# Reading a minibinder interface on a GIY-YIG protein

The target was a GIY-YIG domain-containing protein from Pseudomonadota: MKPAQPWYLYLIECVDGSIYTGITVDLEARYAAHQNGHGARYTRSHPPARLLGFETHPDRSSASKAEHRTKKLSAPEKRRLADTLQQCENPAMG

The starting design was a 65-residue minibinder: MLQEILDAFRDFSENFGSRLFRRSKRLRRGSRAHRILARAIDILWAIRDEIVERLEDEIERRRRQ

This is the structural model for those sequences.
């Protein structure tokens, strides 16, 4: 009946060089929340520096599975994954 | 059961937050309406973050029992 709501897997590079993995329905809104200290416990203690990239999924379940797999990756592996992902055209997100 | 509640809350709150954020972008920056909505969005994300963290902590605590 309703069209499927896409979800996005995204990677954030934090100022300390670490990489945060998350999922959302709105990249711009969610990244702004991370920048304001309301995105996640992790990014409150590891402030975000830039959005590395994102991957589109057809629903939350698909995005959540990808999130789980991605969180197991090492930081270098996450950076290589980010190089293959879509990039946000909004310069405010990096 | 708690996981299902968390999943539903994340779904709702992500969509609600997105709708408010996009509405705020249609308002003129510096206007009273924009300032009020921007503050409401900030407060809502702070509350949402607290609720999600508390549910995640409780789910983890129950998994240890």
């Amino acid at each position: 009946m309703k069209p499927a709501q896409p979800w996005y897997l995204y990677l954030i590079e934090c100022v300390d060089g670490s990489i945060y993995t998350g999922i959302t329905v709105d990249l711009e809104a969610r990244y702004a929340a991370h920048q304001n200290g309301h995105g996640a416990r992790y990014t409150r203690s590891h402030p975000p520096a830039r959005l590395l990239g994102f991957e589109t999924h057809p629903d939350r379940s698909s995005a959540s599975k990808a999130e789980h797999r991605t969180k197991k990756l090492s930081a270098p592996e996450k950076r290589r994954l980010a190089d293959t992902l879509q990039q946000c055209e909004n310069p405010a997100m990096g | 059961m708690l996981q299902e509640i968390l999943d539903a809350f994340r779904d709702f709150s992500e969509n609600f937050g997105s709708r408010l954020f996009r509405r705020s972008k249609r308002l003129r920056r510096g206007s009273r309406a924009h300032r009020i909505l921007a503050r409401a969005i900030d407060i809502l994300w702070a509350i949402r973050d607290e609720i999600v963290e508390r549910l995640e902590d409780e789910i983890e605590r129950r998994r240890r029992q």

The site combined target strand residues W7 and T24, a loop carrying V25 and D26, a helix bearing E28 through A33, and H38, R41 and R60. The binder's first helix ran from target R60 across the strands to E28, while its second faced target R30, A33, H38 and R41.

All structures and binding effects here were predicted by computation, and none is an experimental finding. Each design was made by swapping residues in the template, the best design so far, and was compared with it. Swaps always refer to the binder, and target residues are labelled as such.

## The target helix and neighboring H38

D11Y/F21L/R22Q/A46S gave a predicted loss. In the template, F21 lay against target E28, A29 and A32, and R22 formed a salt bridge with target D26, while D11 and A46 made only glancing contact. The new design could not be placed reliably, but a smaller side chain at 21 and a missing charge at 22 were plausible costs.

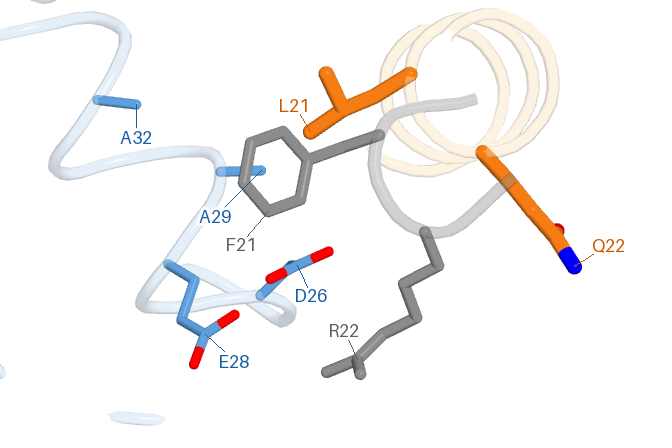
F21L/R22Q is shown beside target D26, E28, A29 and A32, with old side chains gray, new ones orange and target residues blue. Here and below, any dashes link polar atoms that lie close in one sampled model; the text counts only contacts that most of the models share.

N15F/F21I/D42I/A46K was also a poorer predicted binder. It removed the same aromatic ring, replaced D42 and A46 beside target H38, and enlarged N15, which had grazed target Q5 and V25. No dependable arrangement emerged to show which swap mattered.

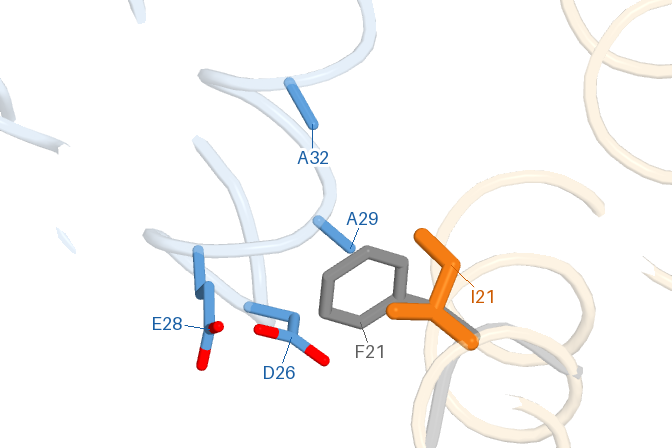
F21I is overlaid on the template's pose near target D26, E28, A29 and A32.

D42E/E53R left predicted binding about level, and the template stayed. E42 had less contact with target H38 than D42 had, and R53 replaced a salt bridge to target R41 with a pairing of positive charges. Both looked unfavorable, so the contacts did not explain the tolerance.

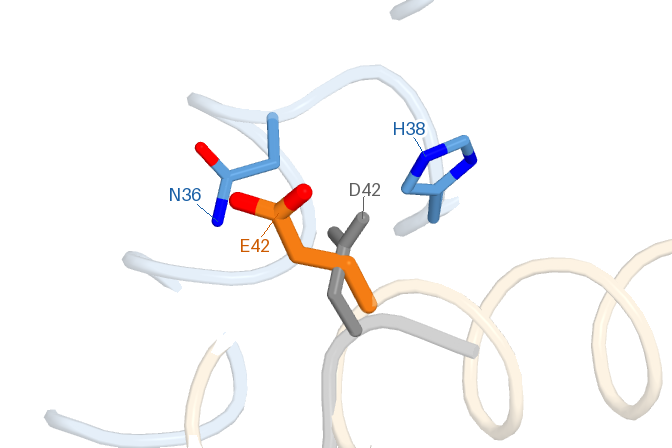
D42E is shown with target N36 and H38.

## The strands, D26 and R30

E14Q/R48H produced a predicted gain and became the template. Like E14, Q14 rested on target W7, T24 and V25 and hydrogen-bonded to T24. It gave up a salt bridge to target R30 but added hydrogen bonds to the backbone of target I23 and V25. An amide can both donate and accept hydrogen bonds, which probably suited that backbone better than a carboxylate did.

On the second helix, H48 removed a like-charge pairing with target R30. Elsewhere, D11 gained a salt bridge to target R60, and D49 a hydrogen bond to the backbone of target A40. Either swap could have contributed.

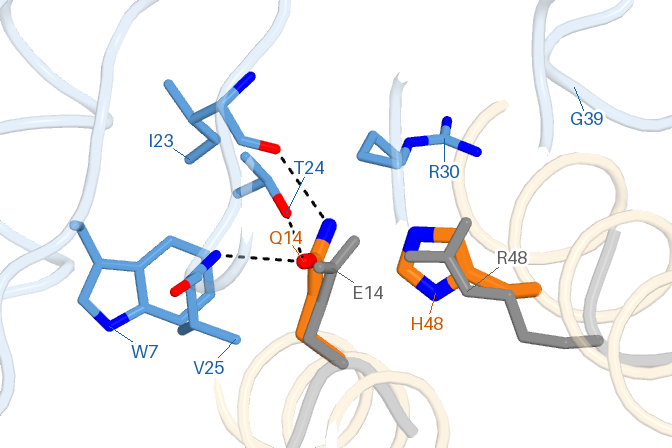
E14Q/R48H is shown among target W7, I23, T24, V25, R30 and G39.

R22I/D42S brought a large predicted loss. R22 had paired with target D26 and E28, and D42 had leaned on target H38. The new placement was uncertain, but isoleucine could not have supplied the positive charge that this acidic patch appeared to favor.

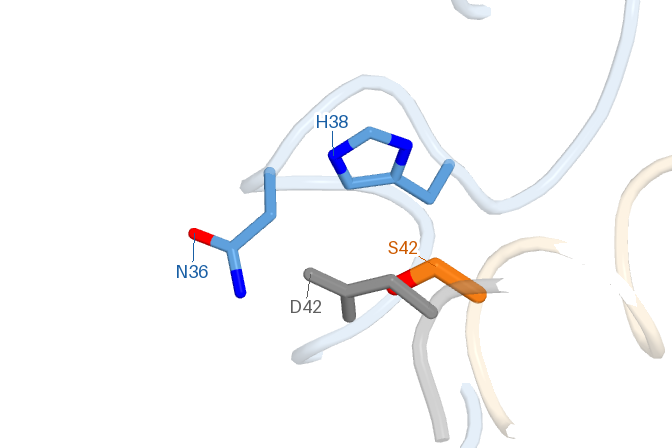
D42S appears beside target N36 and H38.

S18F/D49F was a much poorer predicted binder. S18 had hydrogen-bonded to target D26, while D49 had engaged target R30 and the backbone of A40. No reliable complex emerged. Phenylalanine could reproduce neither polar role, and its bulk may have crowded the interface.

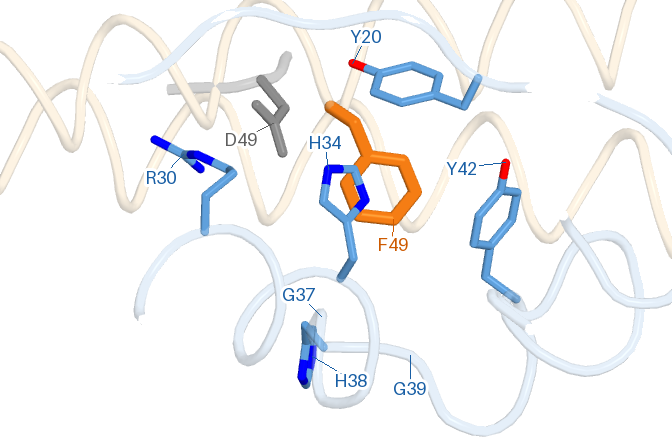
D49F is shown with nearby target residues including R30, H38 and G39.

With Q14F/S18R/E53M/E56K came a predicted loss. The binder sat differently: F14 left the strands for target A32, A33, N36 and H38, and R18 left target D26 for H38. M53 moved from target R41 to W7 and V25, and K56 from near target E67 to Q5 and V25. These new contacts apparently did not make up for the polar network they replaced.

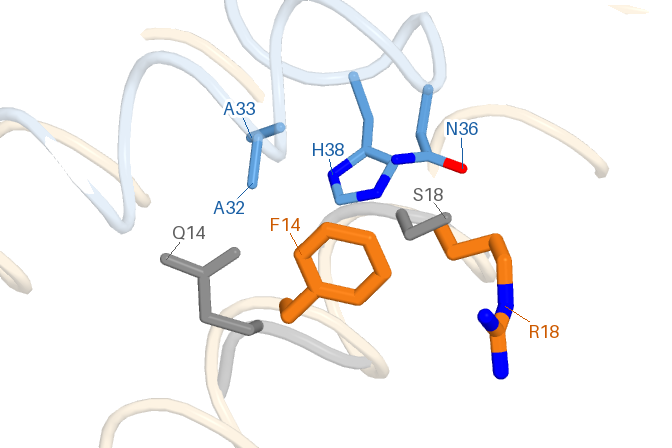
Q14F/S18R is shown near target A32, A33, N36 and H38, with the old binder overlaid on the new pose.

## Packing against the target helix and H38

F21W/K25L/W45M/E53D led to a large predicted loss. F21 and W45 had covered the target helix around A29 and A33, whose small side chains leave room for rings, while K25 and E53 had formed salt bridges with target E28 and R41, respectively. With packing and charge pairs altered together and no trustworthy structure, the cause remained unresolved.

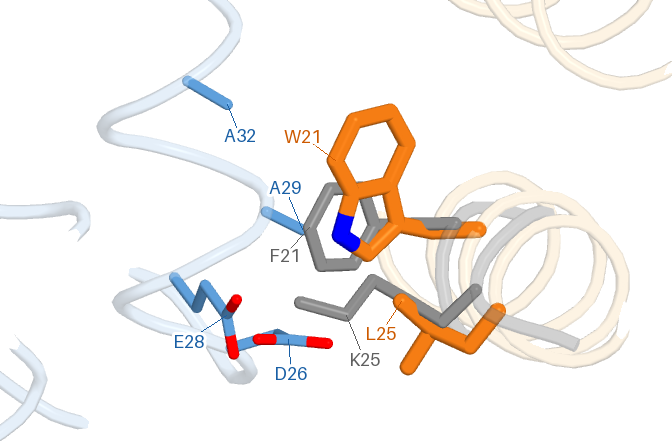
F21W/K25L is laid onto the template's pose beside target D26, E28, A29 and A32.

A46I made a better predicted binder and was carried forward. Alanine had scarcely reached target H38, whereas isoleucine packed against it. This swap stood alone, so the gain belonged to it, probably because the larger hydrophobic side chain filled space beside the histidine ring.

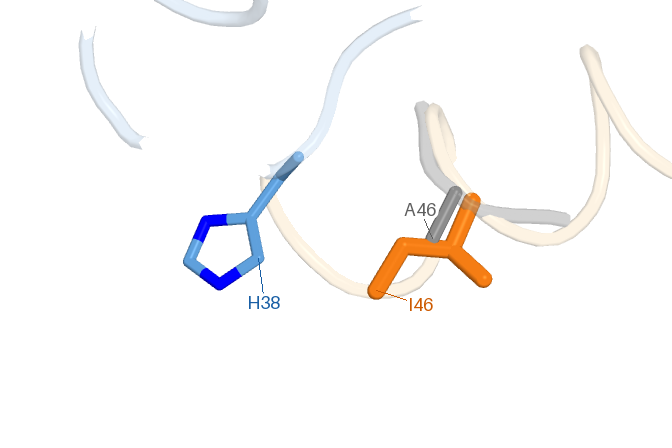
A46I is shown next to target H38.

M1S/R29E/D42G/R54L yielded a predicted gain and became the template. Binder positions 1, 29 and 54 had no persistent target contact before or after. D42 had packed against and hydrogen-bonded to target H38, which G42 only brushed. The contacts did not explain the gain, but D42 appeared dispensable, pointing toward R22I as the likelier cause of the earlier R22I/D42S loss.

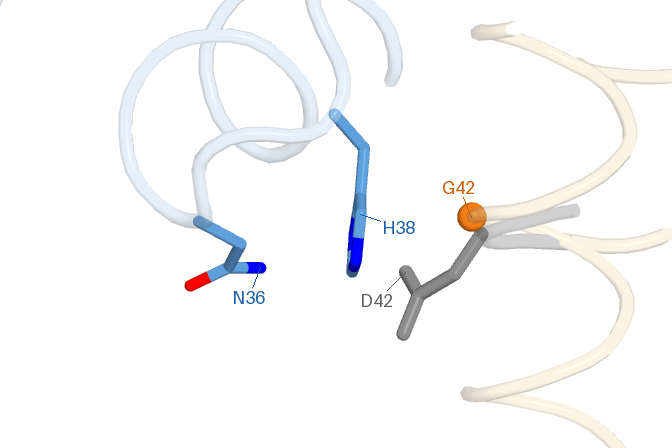
D42G appears with target N36 and H38.

## Along the first helix, from target R60 to E28

Q14N/F21Y/R22H/D57E was a poorer predicted binder. The shorter N14 kept its hydrogen bond to target T24 but lost those to the backbone. H22 hydrogen-bonded to target D26 in place of arginine's salt bridges. Y21 added a hydrogen bond to target E28, and position 57 stayed out of contact. I46 also lost target H38, and E50 its salt bridge to target R44, so the cost may have spread across both helices.

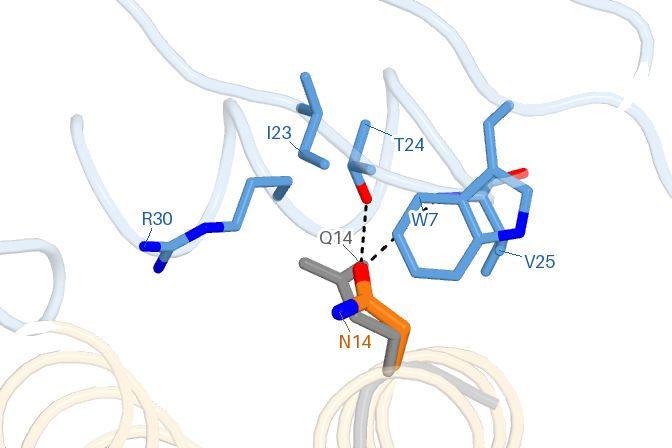
Q14N is shown among target W7, I23, T24, V25 and R30.

A predicted loss followed D7K/R22N. K7 still lay against target R60, but a salt bridge had become a meeting of like charges. N22 offered target D26 a hydrogen bond where arginine had paired with both D26 and E28. Each swap plausibly weakened the match of charges.

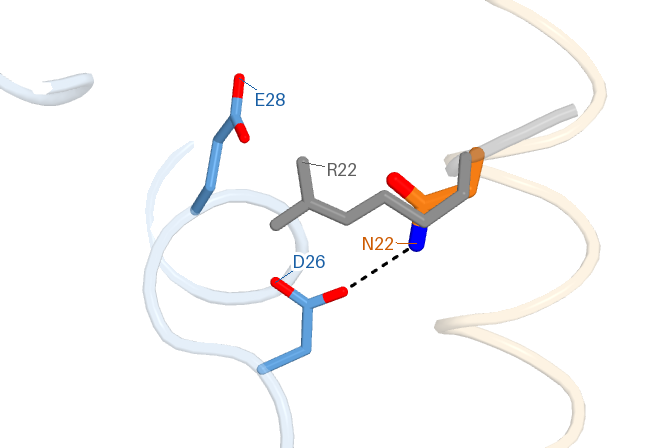
R22N is shown beside target D26 and E28.

F16L/F21Y gave a predicted gain, and both swaps entered the template. Y21 retained the ring's packing on target E28 and A29, reached A32, and hydrogen-bonded to E28. Position 16 had no lasting target contact either way. Tyrosine was therefore the likelier contributor, although it was not tested alone, and its earlier companions may have masked a benefit.

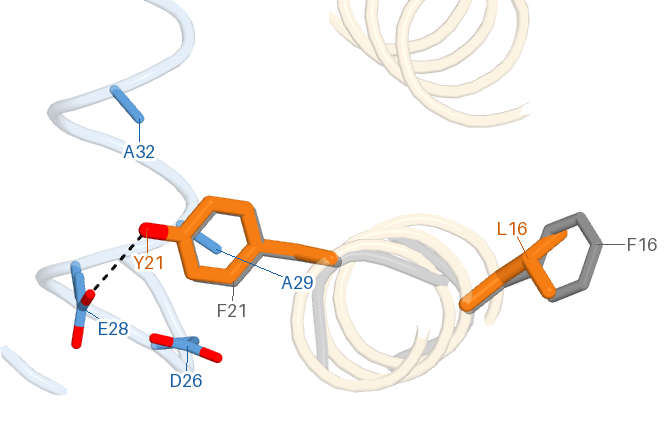
F16L/F21Y appears with target D26, E28, A29 and A32.

Q14I/Y21M was a far poorer predicted binder. Isoleucine could not make Q14's side-chain hydrogen bonds around target T24, and methionine lacked the ring and hydroxyl that had met target E28. The binder had no well-defined placement, but the result suggested that hydrophobicity alone was insufficient at this pair of positions.

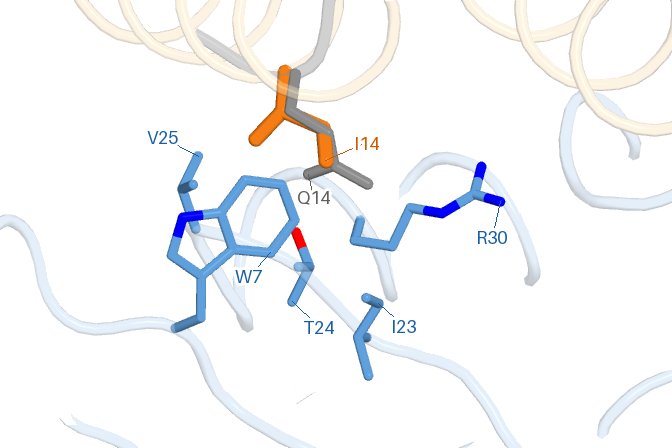
Q14I is overlaid on the template's pose near target W7, I23, T24, V25 and R30.

## In and around the two-helix contact face

E4D/G17I/S24M/I41V was a better predicted binder and took over as the template. None of these positions touched the target consistently before or after. Elsewhere, W45 gained packing on target A29 and E53 a hydrogen bond to the backbone of target R41, while Y21 lost target A32. Replacing a flexible glycine may have steadied the first helix, but no individual swap could be credited.

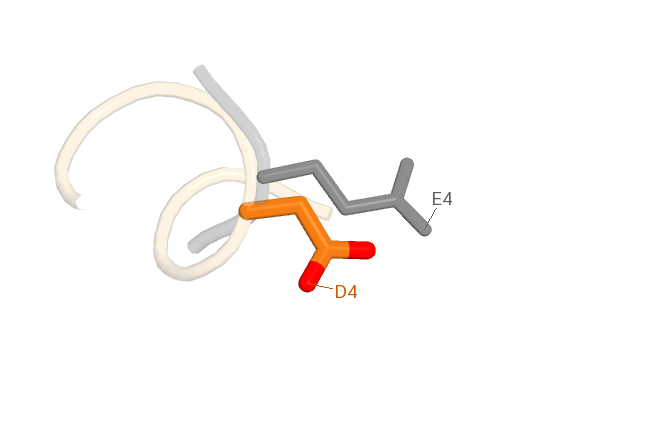
E4D is shown with no target residue close enough to draw.

Y21N/D49E resulted in a large predicted loss. Asparagine removed the ring beside target E28 and A29. Glutamate preserved D49's charge but lengthened a side chain that had reached both target R30 and the backbone of A40. Either could have spoiled the fit, and the complex was too uncertain to distinguish them.

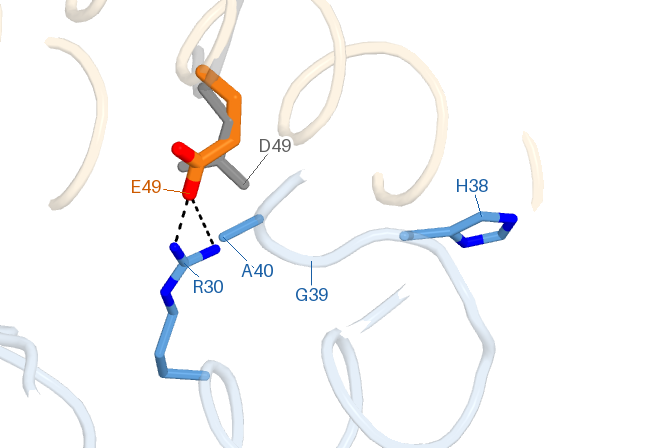
D49E is shown near target R30, H38, G39 and A40.

For Q14V/Y21H, the predicted loss was also large. Valine lacked the reach and amide that Q14 had used at target I23, T24 and V25, while histidine offered target E28 and A29 a smaller, more polar ring. These remained possible explanations, since no binding arrangement was convincing.

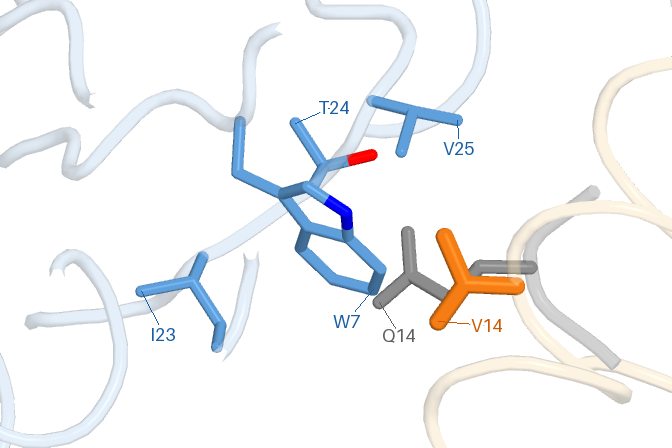
Q14V appears beside target W7, I23, T24 and V25.

D11N/S18D made a much poorer predicted binder. N11 reduced a salt bridge with target R60 to a hydrogen bond, and D18 left target D26 for W7. The binder shifted, separating D7 from target R60 and moving R10 off target I23 and close to the positive target K71. Repulsion between D18 and target D26 may have driven the movement.

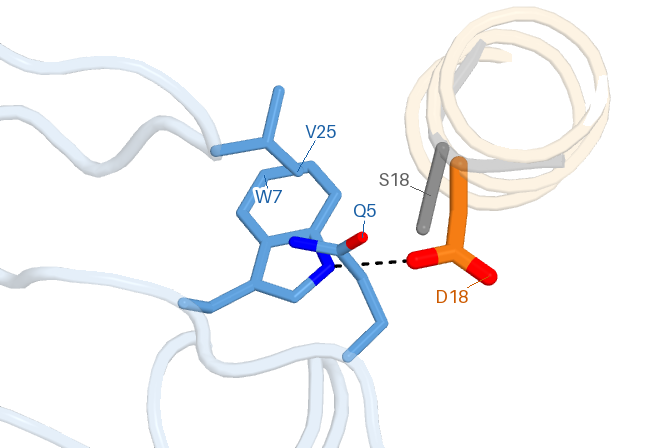
S18D is shown with target Q5, W7 and V25, with the old binder overlaid on the new pose.

D7E/Y21E gave a large predicted loss. E7 lengthened the acid that had paired with target R60, while E21 replaced the ring next to target E28 with a negative charge. Lost packing and repulsion at 21 seemed the likelier cause, though there was no reliable structure to confirm it.

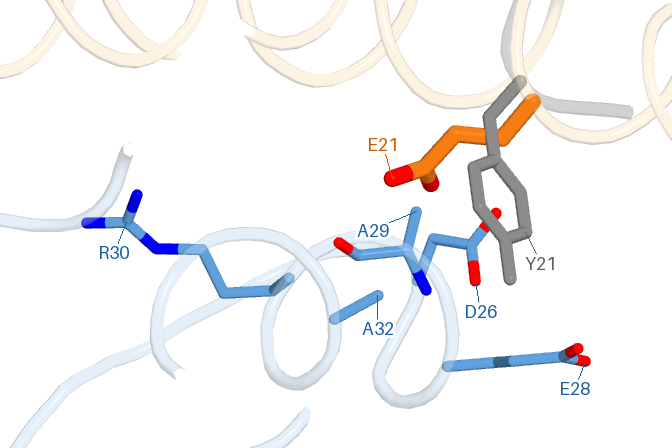
Y21E is laid onto the template's pose near target D26, E28, A29, R30 and A32.

## The whole interface

The best design was the template established by E4D/G17I/S24M/I41V, which also carried E14Q/R48H, A46I, M1S/R29E/D42G/R54L and F16L/F21Y. It was a far better predicted binder than the start, with a confidently modelled interface.

Its sequence was: SLQDILDAFRDFSQNLISRLYRRMKRLREGSRAHRILARAVGILWIIHDEIVELLEDEIERRRRQ

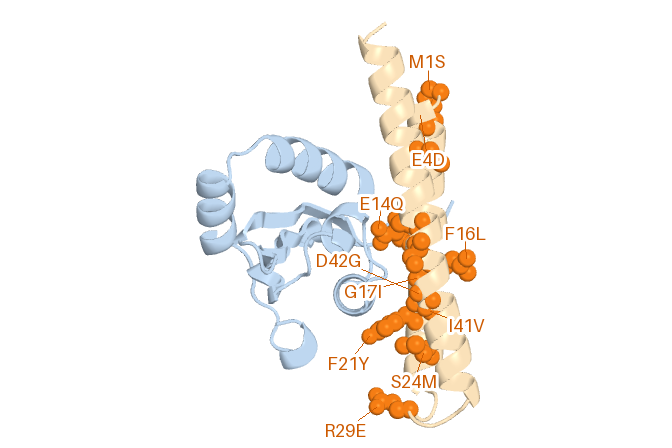
The whole final complex shows the target in pale blue, the binder in pale orange, and side chains that differ from the start as orange spheres.

On the first helix, the predictions favored glutamine at 14, long enough to hydrogen-bond to the target backbone at I23 and V25, and an aromatic ring at 21, preferably tyrosine, against target E28 and A29. Around these lay a small hydrogen-bonding S18 at target D26, N15 at target Q5, and complementary charges: D7 and D11 for target R60, R10 for target E67, and R22 and K25 for the target's D26 and E28 patch.

On the second helix, they favored hydrophobic packing by W45 on target A29, R30 and A33 and by I46 on target H38. Acids served the target's arginines, with D49 at R30, E50 at R41 and R44, and E53 at R41.

Most swaps were tested in groups, so the warnings for single positions remained inferences. The predictions argued against shortening Q14 or making it hydrophobic, removing the ring at 21 or the positive charge at 22, putting bulk or an acid at 18, enlarging D49, and placing positive charge beside target R30 or R60.